Biochemist: A lone phenylalanine sits among the lysines at this site on the target, large ribosomal subunit protein uL24 from Clostridioides difficile. The binder is a nanobody, numbered sequentially rather than by an antibody scheme.

Target: MRVKKGDTVVVIAGKDKGKKGSVLKVYPKTSKVLVEGVNVITKHQKPSAMNQQGGIINKEAPIHISNVMPFDPETGKGVRVRYEVKDGNKVRVSAKSGKEL

Starting nanobody: EVQLLESGGGEVQPGGSLRLSCAASGFDDGPYTDSWYRQAPGKQREWVSTITDNGITFYAESVKGRFTISRDNAKNTLYLQMSSLRAEDTAVYYCARRPSYGLVVDEDDARVWGQGTLVTVKP

Structure prediction before any mutation:
């Protein structure tokens, strides 16, 4: 996939447009990604026998990969991915700077 | 109108330290992504470090562990703390600023550049 765990991405559409964060997980089958600090939802944990108060938790929910681009720190913006051969191996590079992503 | 002004360059021995400053004036409140670049004699300008509007930092492999980028938004000043300097770090250092928001597209322009400050590390 053009985005993988550990990448820094920028959100390019939706309510979180412009936010930057690390990819926590990739879901190839649904073309979704989990990005730190992006698409944060509030859940109310029900009280249980040991956690009598329950609580409010915030956690990221997956977003579709089309809503993000890899961030290229050399150009300071989100970039499209191109593939090049380096030492016989295909690698992802920034279409703008040529920097390996 | 908008202006970036670098300072703090100078001559230093190998292993020494310098702190570069980049004063920004005339800019709106942002947000901005700021970077340092350098250009050694006879070479192309190369990227050194970037700090995003939300404080994520990046470094070129050649400077990781030795250089630290930071920003003081109250003073509108970008910094590059350089330590363990080597002869190959000799260059004119430039700061650059671009808007962090707007259309996220693969474009070349919109960066404002400073005039540069010379760092010389003696052999």
């Amino acid at each position: 996939m053009r985005v993988k765990k550990g990448d820094t991405v920028v959100v390019i559409a939706g309510k979180d447009k412009g936010k930057k964060g690390s990819v926590l997980k990739v879901y190839p089958k649904t073309s979704k990604v989990l990005v730190e600090g992006v698409n944060v939802i509030t859940k109310h944990q029900k009280p249980s026998a040991m956690n009598q108060q329950g609580g409010i938790i915030n956690k990221e929910a997956p977003i579709h990969i089309s809503n993000v681009m890899p961030f290229d720190p050399e150009t300071g913006k989100g970039v499209r991915v191109r593939y090049e051969v380096k030492d016989g191996n295909k690698v992802r590079v920034s279409a703008k700077s040529g920097k390996e992503l | 109108e908008v202006q970036l002004l670098e300072s703090g360059g100078g001559e230093v021995q190998p292993g020494g330290s310098l702190r570069l400053s980049c004063a920004a004036s005339g800019f709106d409140d942002g947000p901005y992504t700021d970077s340092w670049y350098r250009q050694a004699p006879g070479k192309q300008r190369e990227w050194v470090s970037t700090i995003t509007d939300n404080g994520i930092t990046f470094y070129a492999e050649s400077v990781k562990g030795r250089f630290t980028i930071s920003r003081d938004n109250a003073k509108n000043t970008l910094y590059l703390q350089m330590s363990s300097l080597r002869a190959e770090d000799t260059a004119v250092y430039y700061c650059a600023r671009r808007p962090s928001y707007g259309l996220v597209v693969d474009e070349d322009d919109a960066r404002v550049w400073g005039q540069g400050t010379l760092v010389t590390v003696k052999p």

Structural biologist: All structures and outcomes here are computed rather than measured, reflecting how a model judges the interface. Initially, binder Thr52 and Phe58 rest against that residue, target Phe71. The binder's CDR2 loop also surrounds target Lys20, while CDR3 reaches target Lys77 and Lys96.

Biochemist: Does changing binder serine 100 to arginine and aspartate 106 to phenylalanine enhance affinity?

Structural biologist: No, predicted affinity is diminished. Phe106 trades glancing contacts with target Lys77 and Lys96 for packing on Met69, but Arg100 finds no stable partner. Making the loop more positive may suit this lysine-rich surface poorly.

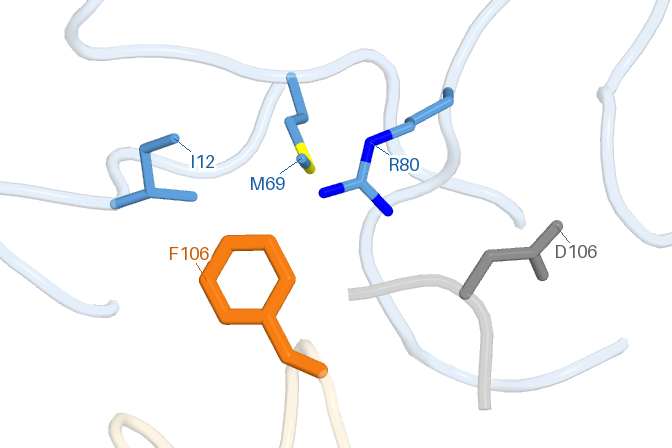
Aspartate 106 to phenylalanine near target Ile12, Met69 and Arg80, with the old binder overlaid on the new pose, the old side chain gray, the new orange and the target blue. Dashes in these pictures mark polar contacts in a single prediction; the discussion ignores those that don't recur across predictions.

Biochemist: Phenylalanine 58 to leucine with glutamate 107 to aspartate: tighter, looser or the same?

Structural biologist: Much looser, by prediction, with no reliable pose. Phe58 spans target Thr8, Phe71 and Pro73, which a smaller leucine may fail to cover. Glu107's backbone bond to target Lys77 could also be affected.

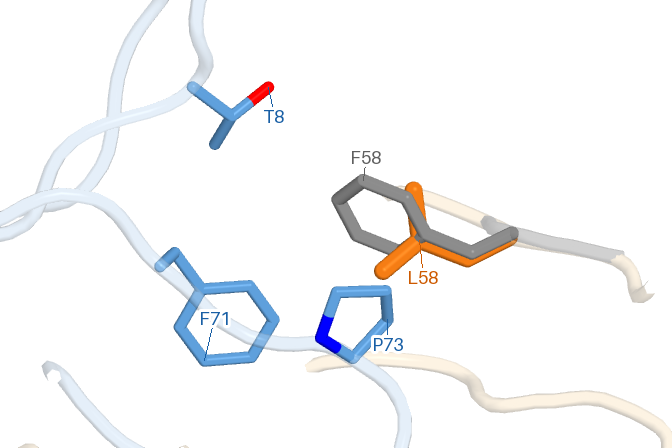
Phenylalanine 58 to leucine, overlaid on the earlier pose beside target Thr8, Phe71 and Pro73.

Biochemist: Does aspartate 53 to glutamine with serine 100 to glutamate retain, exceed or fall short of the starting binding?

Structural biologist: It is predicted to fall short. Asp53's salt bridge to target Lys20 disappears, Gln53 only grazes target Gly18, and Glu100 makes no lasting contact. The missing charge pair is a plausible cause.

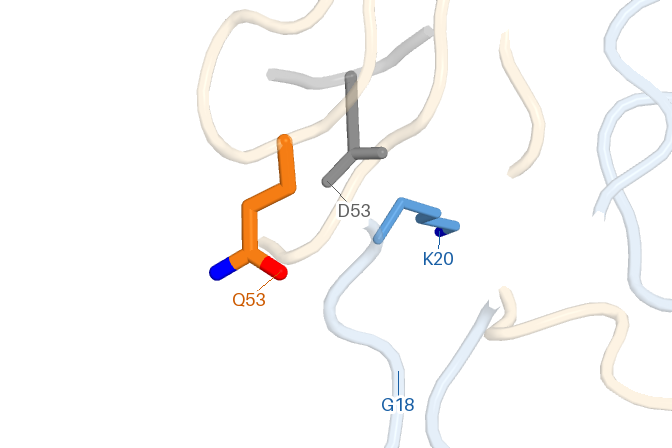
Aspartate 53 to glutamine beside target Gly18 and Lys20.

Biochemist: How do tyrosine 101 to leucine and valine 104 to aspartate affect complex formation?

Structural biologist: It is predicted to be favoured, and this variant becomes the current lead. Leu101 packs against target Lys17, whereas tyrosine has no steady partner. Position 104 leaves target Ile12, and its aspartate forms a salt bridge with target Arg80, pairs backbones with Gly78 and lies against Val79 and Lys96. Binder Ser100 also gains a hydrogen bond to target Lys20, and binder Leu103 settles on target Met69. An acid seems well suited to this basic patch, though either substitution could drive the gain.

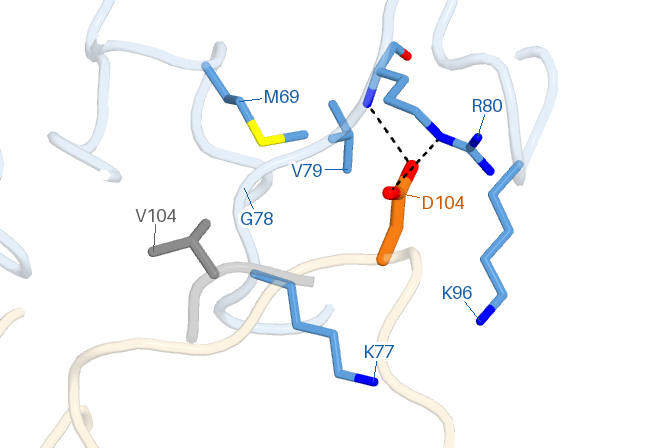
Valine 104 to aspartate near target Gly78, Arg80 and Lys96, with the old binder overlaid on the new pose.

Biochemist: On that lead, aspartate 104 to glutamate with arginine 111 to proline: good or bad for binding?

Structural biologist: Predicted binding drops. The longer Glu104 hydrogen-bonds to target Ser94 but gives up the Arg80 salt bridge. Pro111 loses arginine's bond to the target's Thr75 backbone and may constrain the loop.

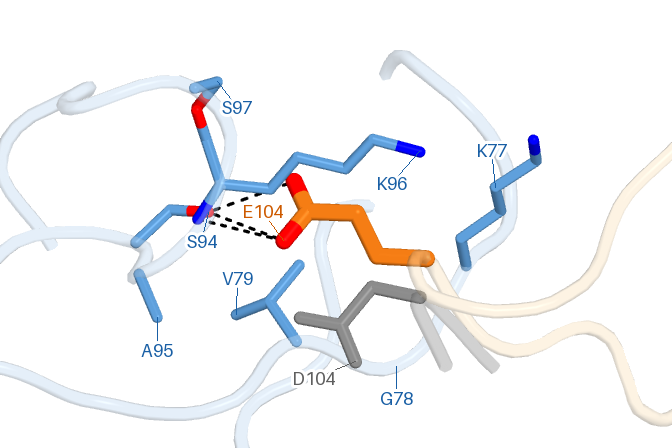
Aspartate 104 to glutamate beside target Gly78, Ser94 and Lys96.

Biochemist: Will isoleucine 56 to serine with aspartate 106 to glutamate engage the target more strongly?

Structural biologist: No, less strongly in the model. Glu106 gains a backbone hydrogen bond to target Lys77, but Ser56 loses isoleucine's packing against target Lys20. Lysine has a long hydrocarbon stem, which a small polar residue probably covers poorly.

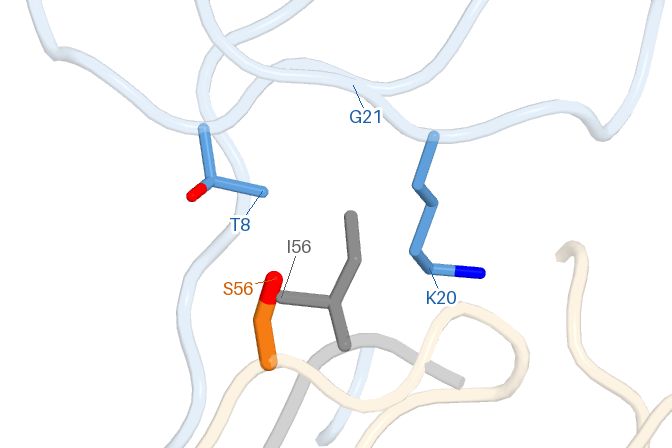
Isoleucine 56 to serine beside target Thr8, Lys20 and Gly21.

Biochemist: Is affinity enhanced by leucine 103 to isoleucine with arginine 111 to glycine?

Structural biologist: No, it is predicted to diminish. Position 103 shifts from target Met69 to Ile12, Gly111 loses the bond to target Thr75, and binder Arg98 leaves target Gly76 and Lys77. Altered branching or glycine's flexibility could unsettle the loop.

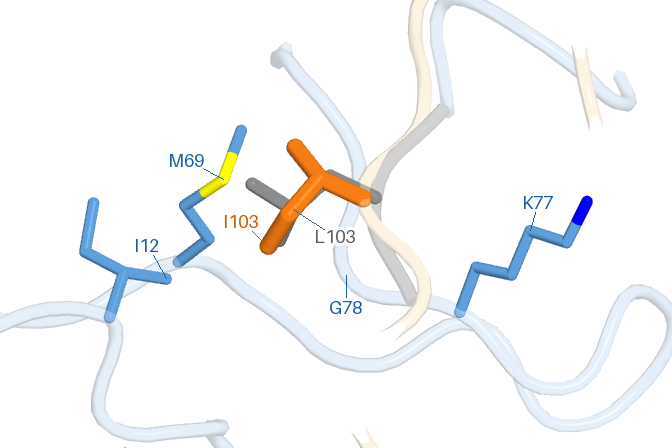
Leucine 103 to isoleucine beside target Ile12 and Met69.

Biochemist: What is the verdict on threonine 52 to asparagine with serine 100 to glutamate?

Structural biologist: Far looser, computationally, with no dependable placement. In the current lead, Thr52 fits against target Lys20 and Phe71, while Ser100 hydrogen-bonds to the same lysine. Both substitutions may therefore disturb one closely fitted patch.

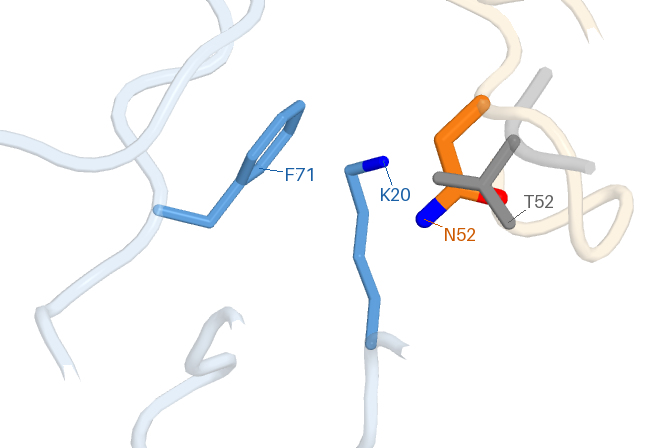
Threonine 52 to asparagine beside target Lys20 and Phe71.

Biochemist: How does threonine 52 to valine with leucine 103 to glutamate measure up to the current lead?

Structural biologist: Its predicted binding falls short. Val52, shaped like threonine, keeps the packing on target Lys20 and Phe71. Glu103 leaves target Met69 and merely brushes Val10, and other contacts with target Lys17 and Lys20 disappear. Putting charge on a hydrophobic patch is the likelier problem.

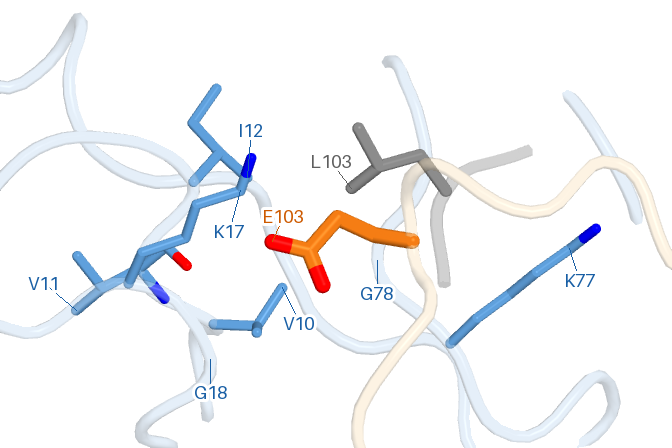
Leucine 103 to glutamate near target Val10, Ile12 and Lys17.

Biochemist: What happens to complex formation with asparagine 54 to tryptophan and aspartate 104 to tyrosine?

Structural biologist: It is predicted to be strongly disfavoured, and no convincing pose emerges. Bulky rings replace Asn54, which bonds to the target's Lys20 backbone, and Asp104, which pairs with target Arg80. Crowding and lost polar bonds could both contribute.

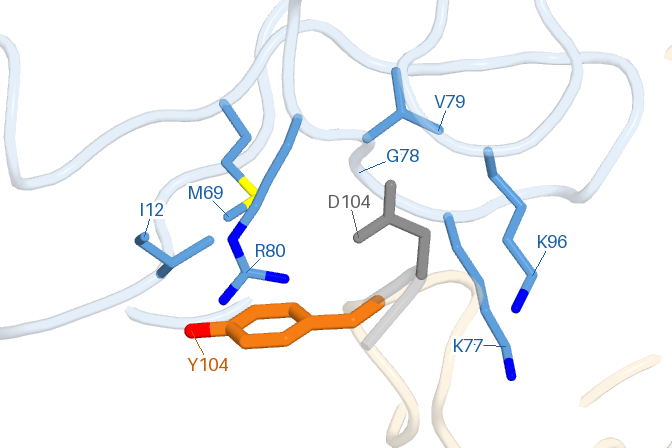
Aspartate 104 to tyrosine near target Val79, Arg80 and Lys96.

Biochemist: Arginine 98 to threonine with arginine 111 to glutamine: good or bad for binding?

Structural biologist: Predicted binding drops sharply, leaving the pose uncertain. Although Arg98 sits near a like charge, it packs along target Gly76 and Lys77, and Arg111 bonds to target Thr75. Keeping those arginines may matter more than relieving repulsion.

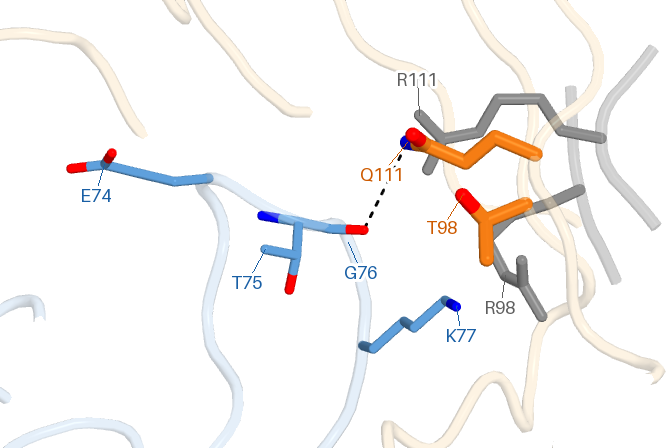
Arginine 98 to threonine and arginine 111 to glutamine beside target Thr75, Gly76 and Lys77.

Biochemist: Will threonine 33 to serine with threonine 52 to aspartate strengthen engagement?

Structural biologist: No, it is expected to be far weaker, with no trustworthy pose. Thr33 only skims the target, whereas Thr52 lies against target Lys20 and Phe71. Despite the nearby lysine, burying a carboxylate beside an aromatic ring is probably costly.

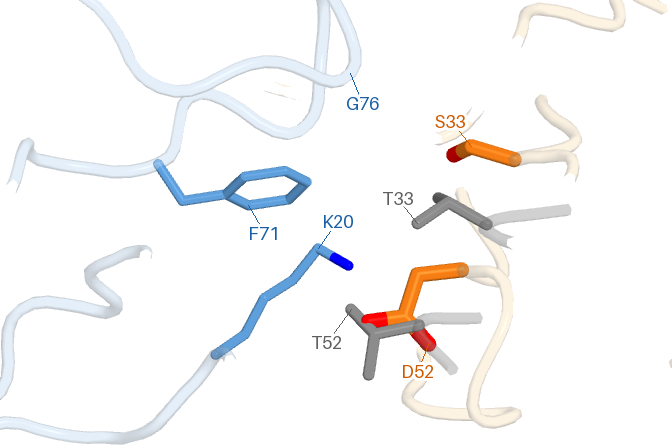
Threonine 52 to aspartate and threonine 33 to serine beside target Lys20, Phe71 and Gly76.

Biochemist: Does isoleucine 56 to valine with leucine 103 to arginine enhance affinity?

Structural biologist: No, predicted affinity is greatly diminished, and the binder cannot be placed reliably. Valine shortens the side chain covering target Lys20, while arginine brings charge where leucine meets target Met69. As with glutamate, charge at 103 seems unwelcome.

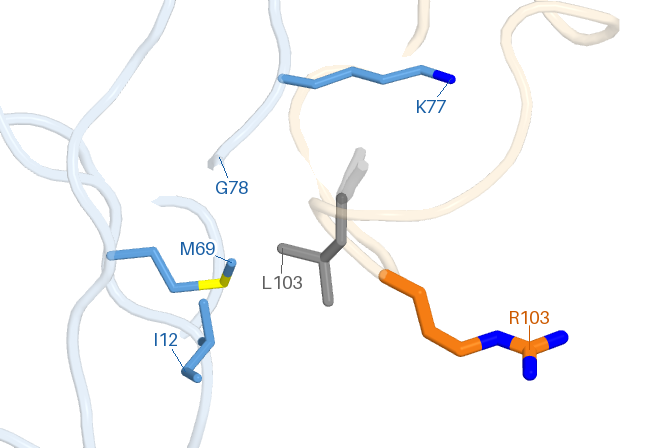
Leucine 103 to arginine, overlaid on the earlier pose beside target Ile12 and Met69.

Biochemist: Threonine 50 to valine with aspartate 104 to valine: tighter, looser or the same?

Structural biologist: Much looser in the prediction, without a settled pose. Val50 lacks the hydroxyl that bonds to the target's Pro73 backbone, and Val104 cannot form a salt bridge with target Arg80. Either polar group could matter.

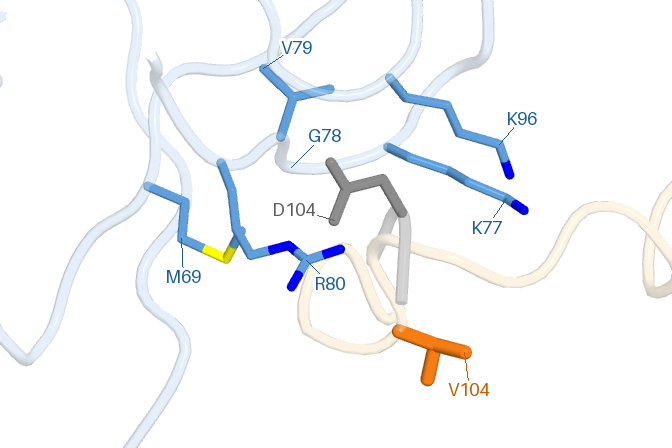
Aspartate 104 to valine, overlaid on the earlier pose beside target Gly78, Arg80 and Lys96.

Biochemist: Does aspartate 104 to glutamate with aspartate 108 to glutamine retain, exceed or fall short of the current lead's binding?

Structural biologist: It is predicted to roughly retain it, so the lead stays. Glu104 again exchanges target Arg80 for Ser94, and position 108 only grazes target Lys77 either way. Glutamate thus seems tolerable, which casts suspicion on the proline that accompanies it in the earlier variant.

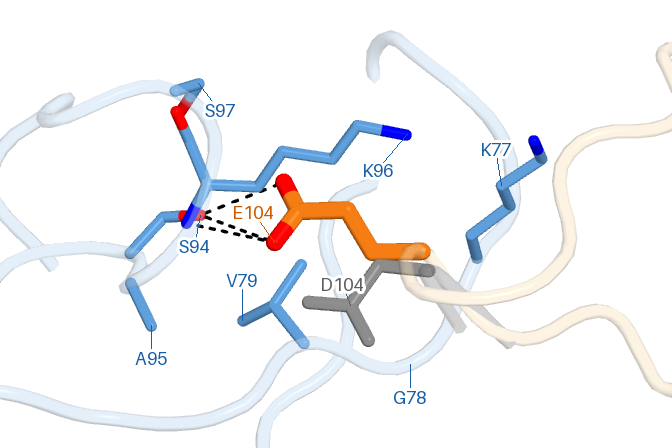
Aspartate 104 to glutamate near target Val79, Ser94 and Lys96.

Biochemist: What do isoleucine 56 to threonine and serine 100 to methionine do to complex formation?

Structural biologist: It is predicted to be heavily disfavoured. Both positions let go of target Lys20: Thr56 just brushes target Thr8, and Met100 lies on target Gly18 and Lys19. Binder Asp104 also loses its salt bridge, so the new packing apparently cannot repay the losses.

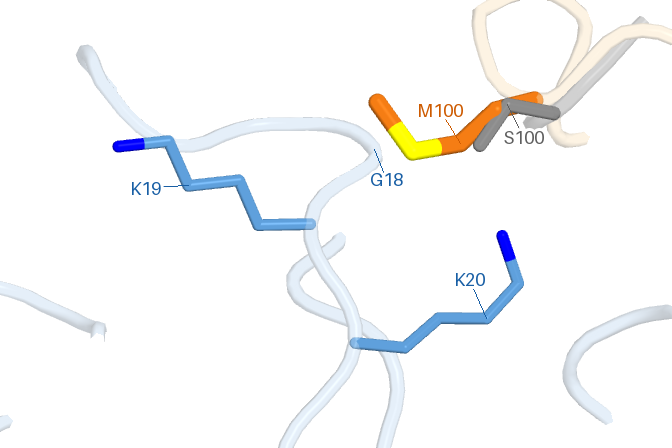
Serine 100 to methionine beside target Gly18, Lys19 and Lys20.

Biochemist: Serine 100 to tyrosine with glycine 102 to glutamine: good or bad for binding?

Structural biologist: Predicted affinity rises, making this the current lead. Tyr100 gives up serine's side-chain bond to target Lys20 but keeps the backbone one and packs against target Gly18. Gln102 preserves backbone pairing with target Gly78 and adds packing on Lys77. Both plausibly enlarge the interface without breaking backbone bonds, though their contributions cannot be separated.

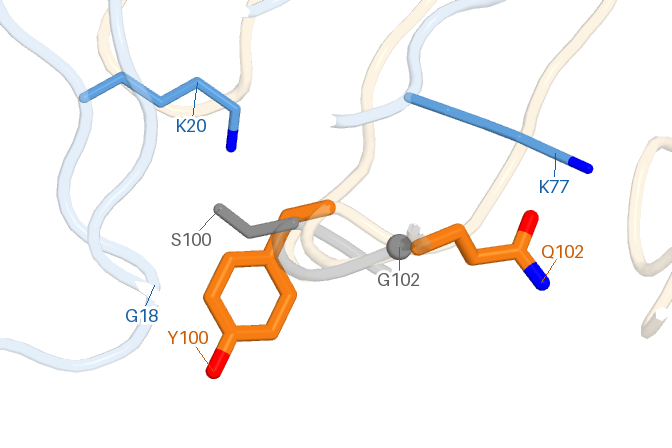
Serine 100 to tyrosine and glycine 102 to glutamine beside target Gly18, Lys20 and Lys77.

Biochemist: Will phenylalanine 58 to valine with leucine 103 to asparagine engage the target more strongly?

Structural biologist: No, far less strongly by prediction, with no credible pose. In the current lead, Phe58 covers target Thr8, Phe71 and Pro73, and Leu103 covers target Ile12, Met69 and Gly78. Shrinking one and making the other polar probably weakens both hydrophobic patches.

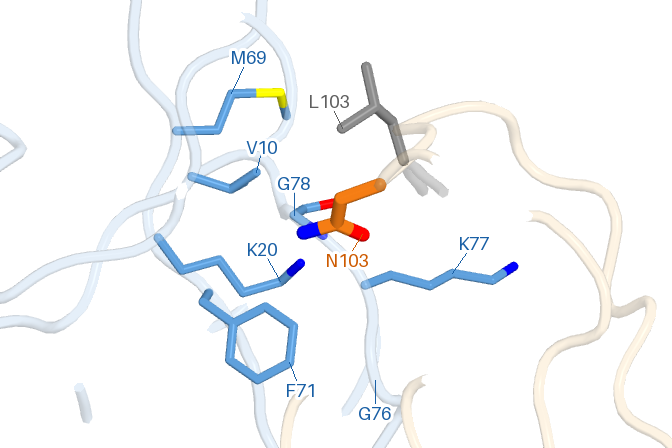
Leucine 103 to asparagine, overlaid on the earlier pose near target Val10, Met69 and Gly78.

Biochemist: Which design is best overall?

Structural biologist: The one combining serine 100 to tyrosine, tyrosine 101 to leucine, glycine 102 to glutamine and valine 104 to aspartate. Its predicted binding is far better than the starting design's, with moderate confidence in the modelled interface.

Final nanobody: EVQLLESGGGEVQPGGSLRLSCAASGFDDGPYTDSWYRQAPGKQREWVSTITDNGITFYAESVKGRFTISRDNAKNTLYLQMSSLRAEDTAVYYCARRPYLQLDVDEDDARVWGQGTLVTVKP

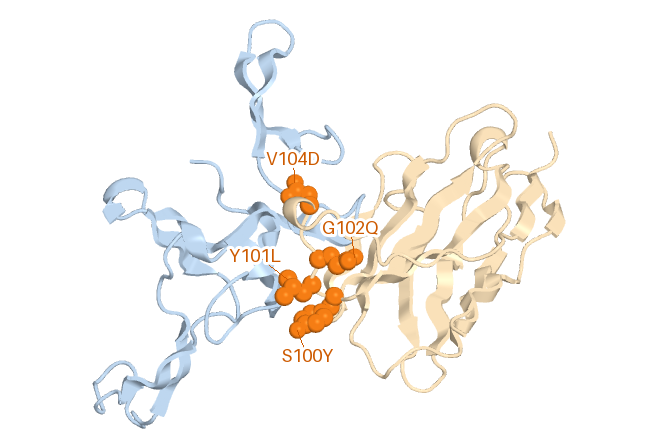
The final complex, with the target pale blue, the binder pale orange and side chains that differ from the start as orange spheres.

Biochemist: So what does this target want from a binder?

Structural biologist: Because the substitutions come in pairs, individual preferences are inferences. In CDR2, the predictions favour aromatic Phe58 and compact, uncharged Thr52 against target Phe71, with Thr50's hydroxyl at target Pro73. Target Lys20 is best met by an acid at binder position 53, a small hydrogen-bonding residue at 54 and isoleucine at 56.

In CDR3, they favour packing from Tyr100, Leu101 and Gln102, leucine at 103 against target Met69, and an acid at 104 near target Arg80 and Lys96, with backbone pairing to target Gly78. They argue against charged or polar residues at 103, smaller side chains at 56 or 58, removing the acid at 104, and replacing binder Arg98 and Arg111 together.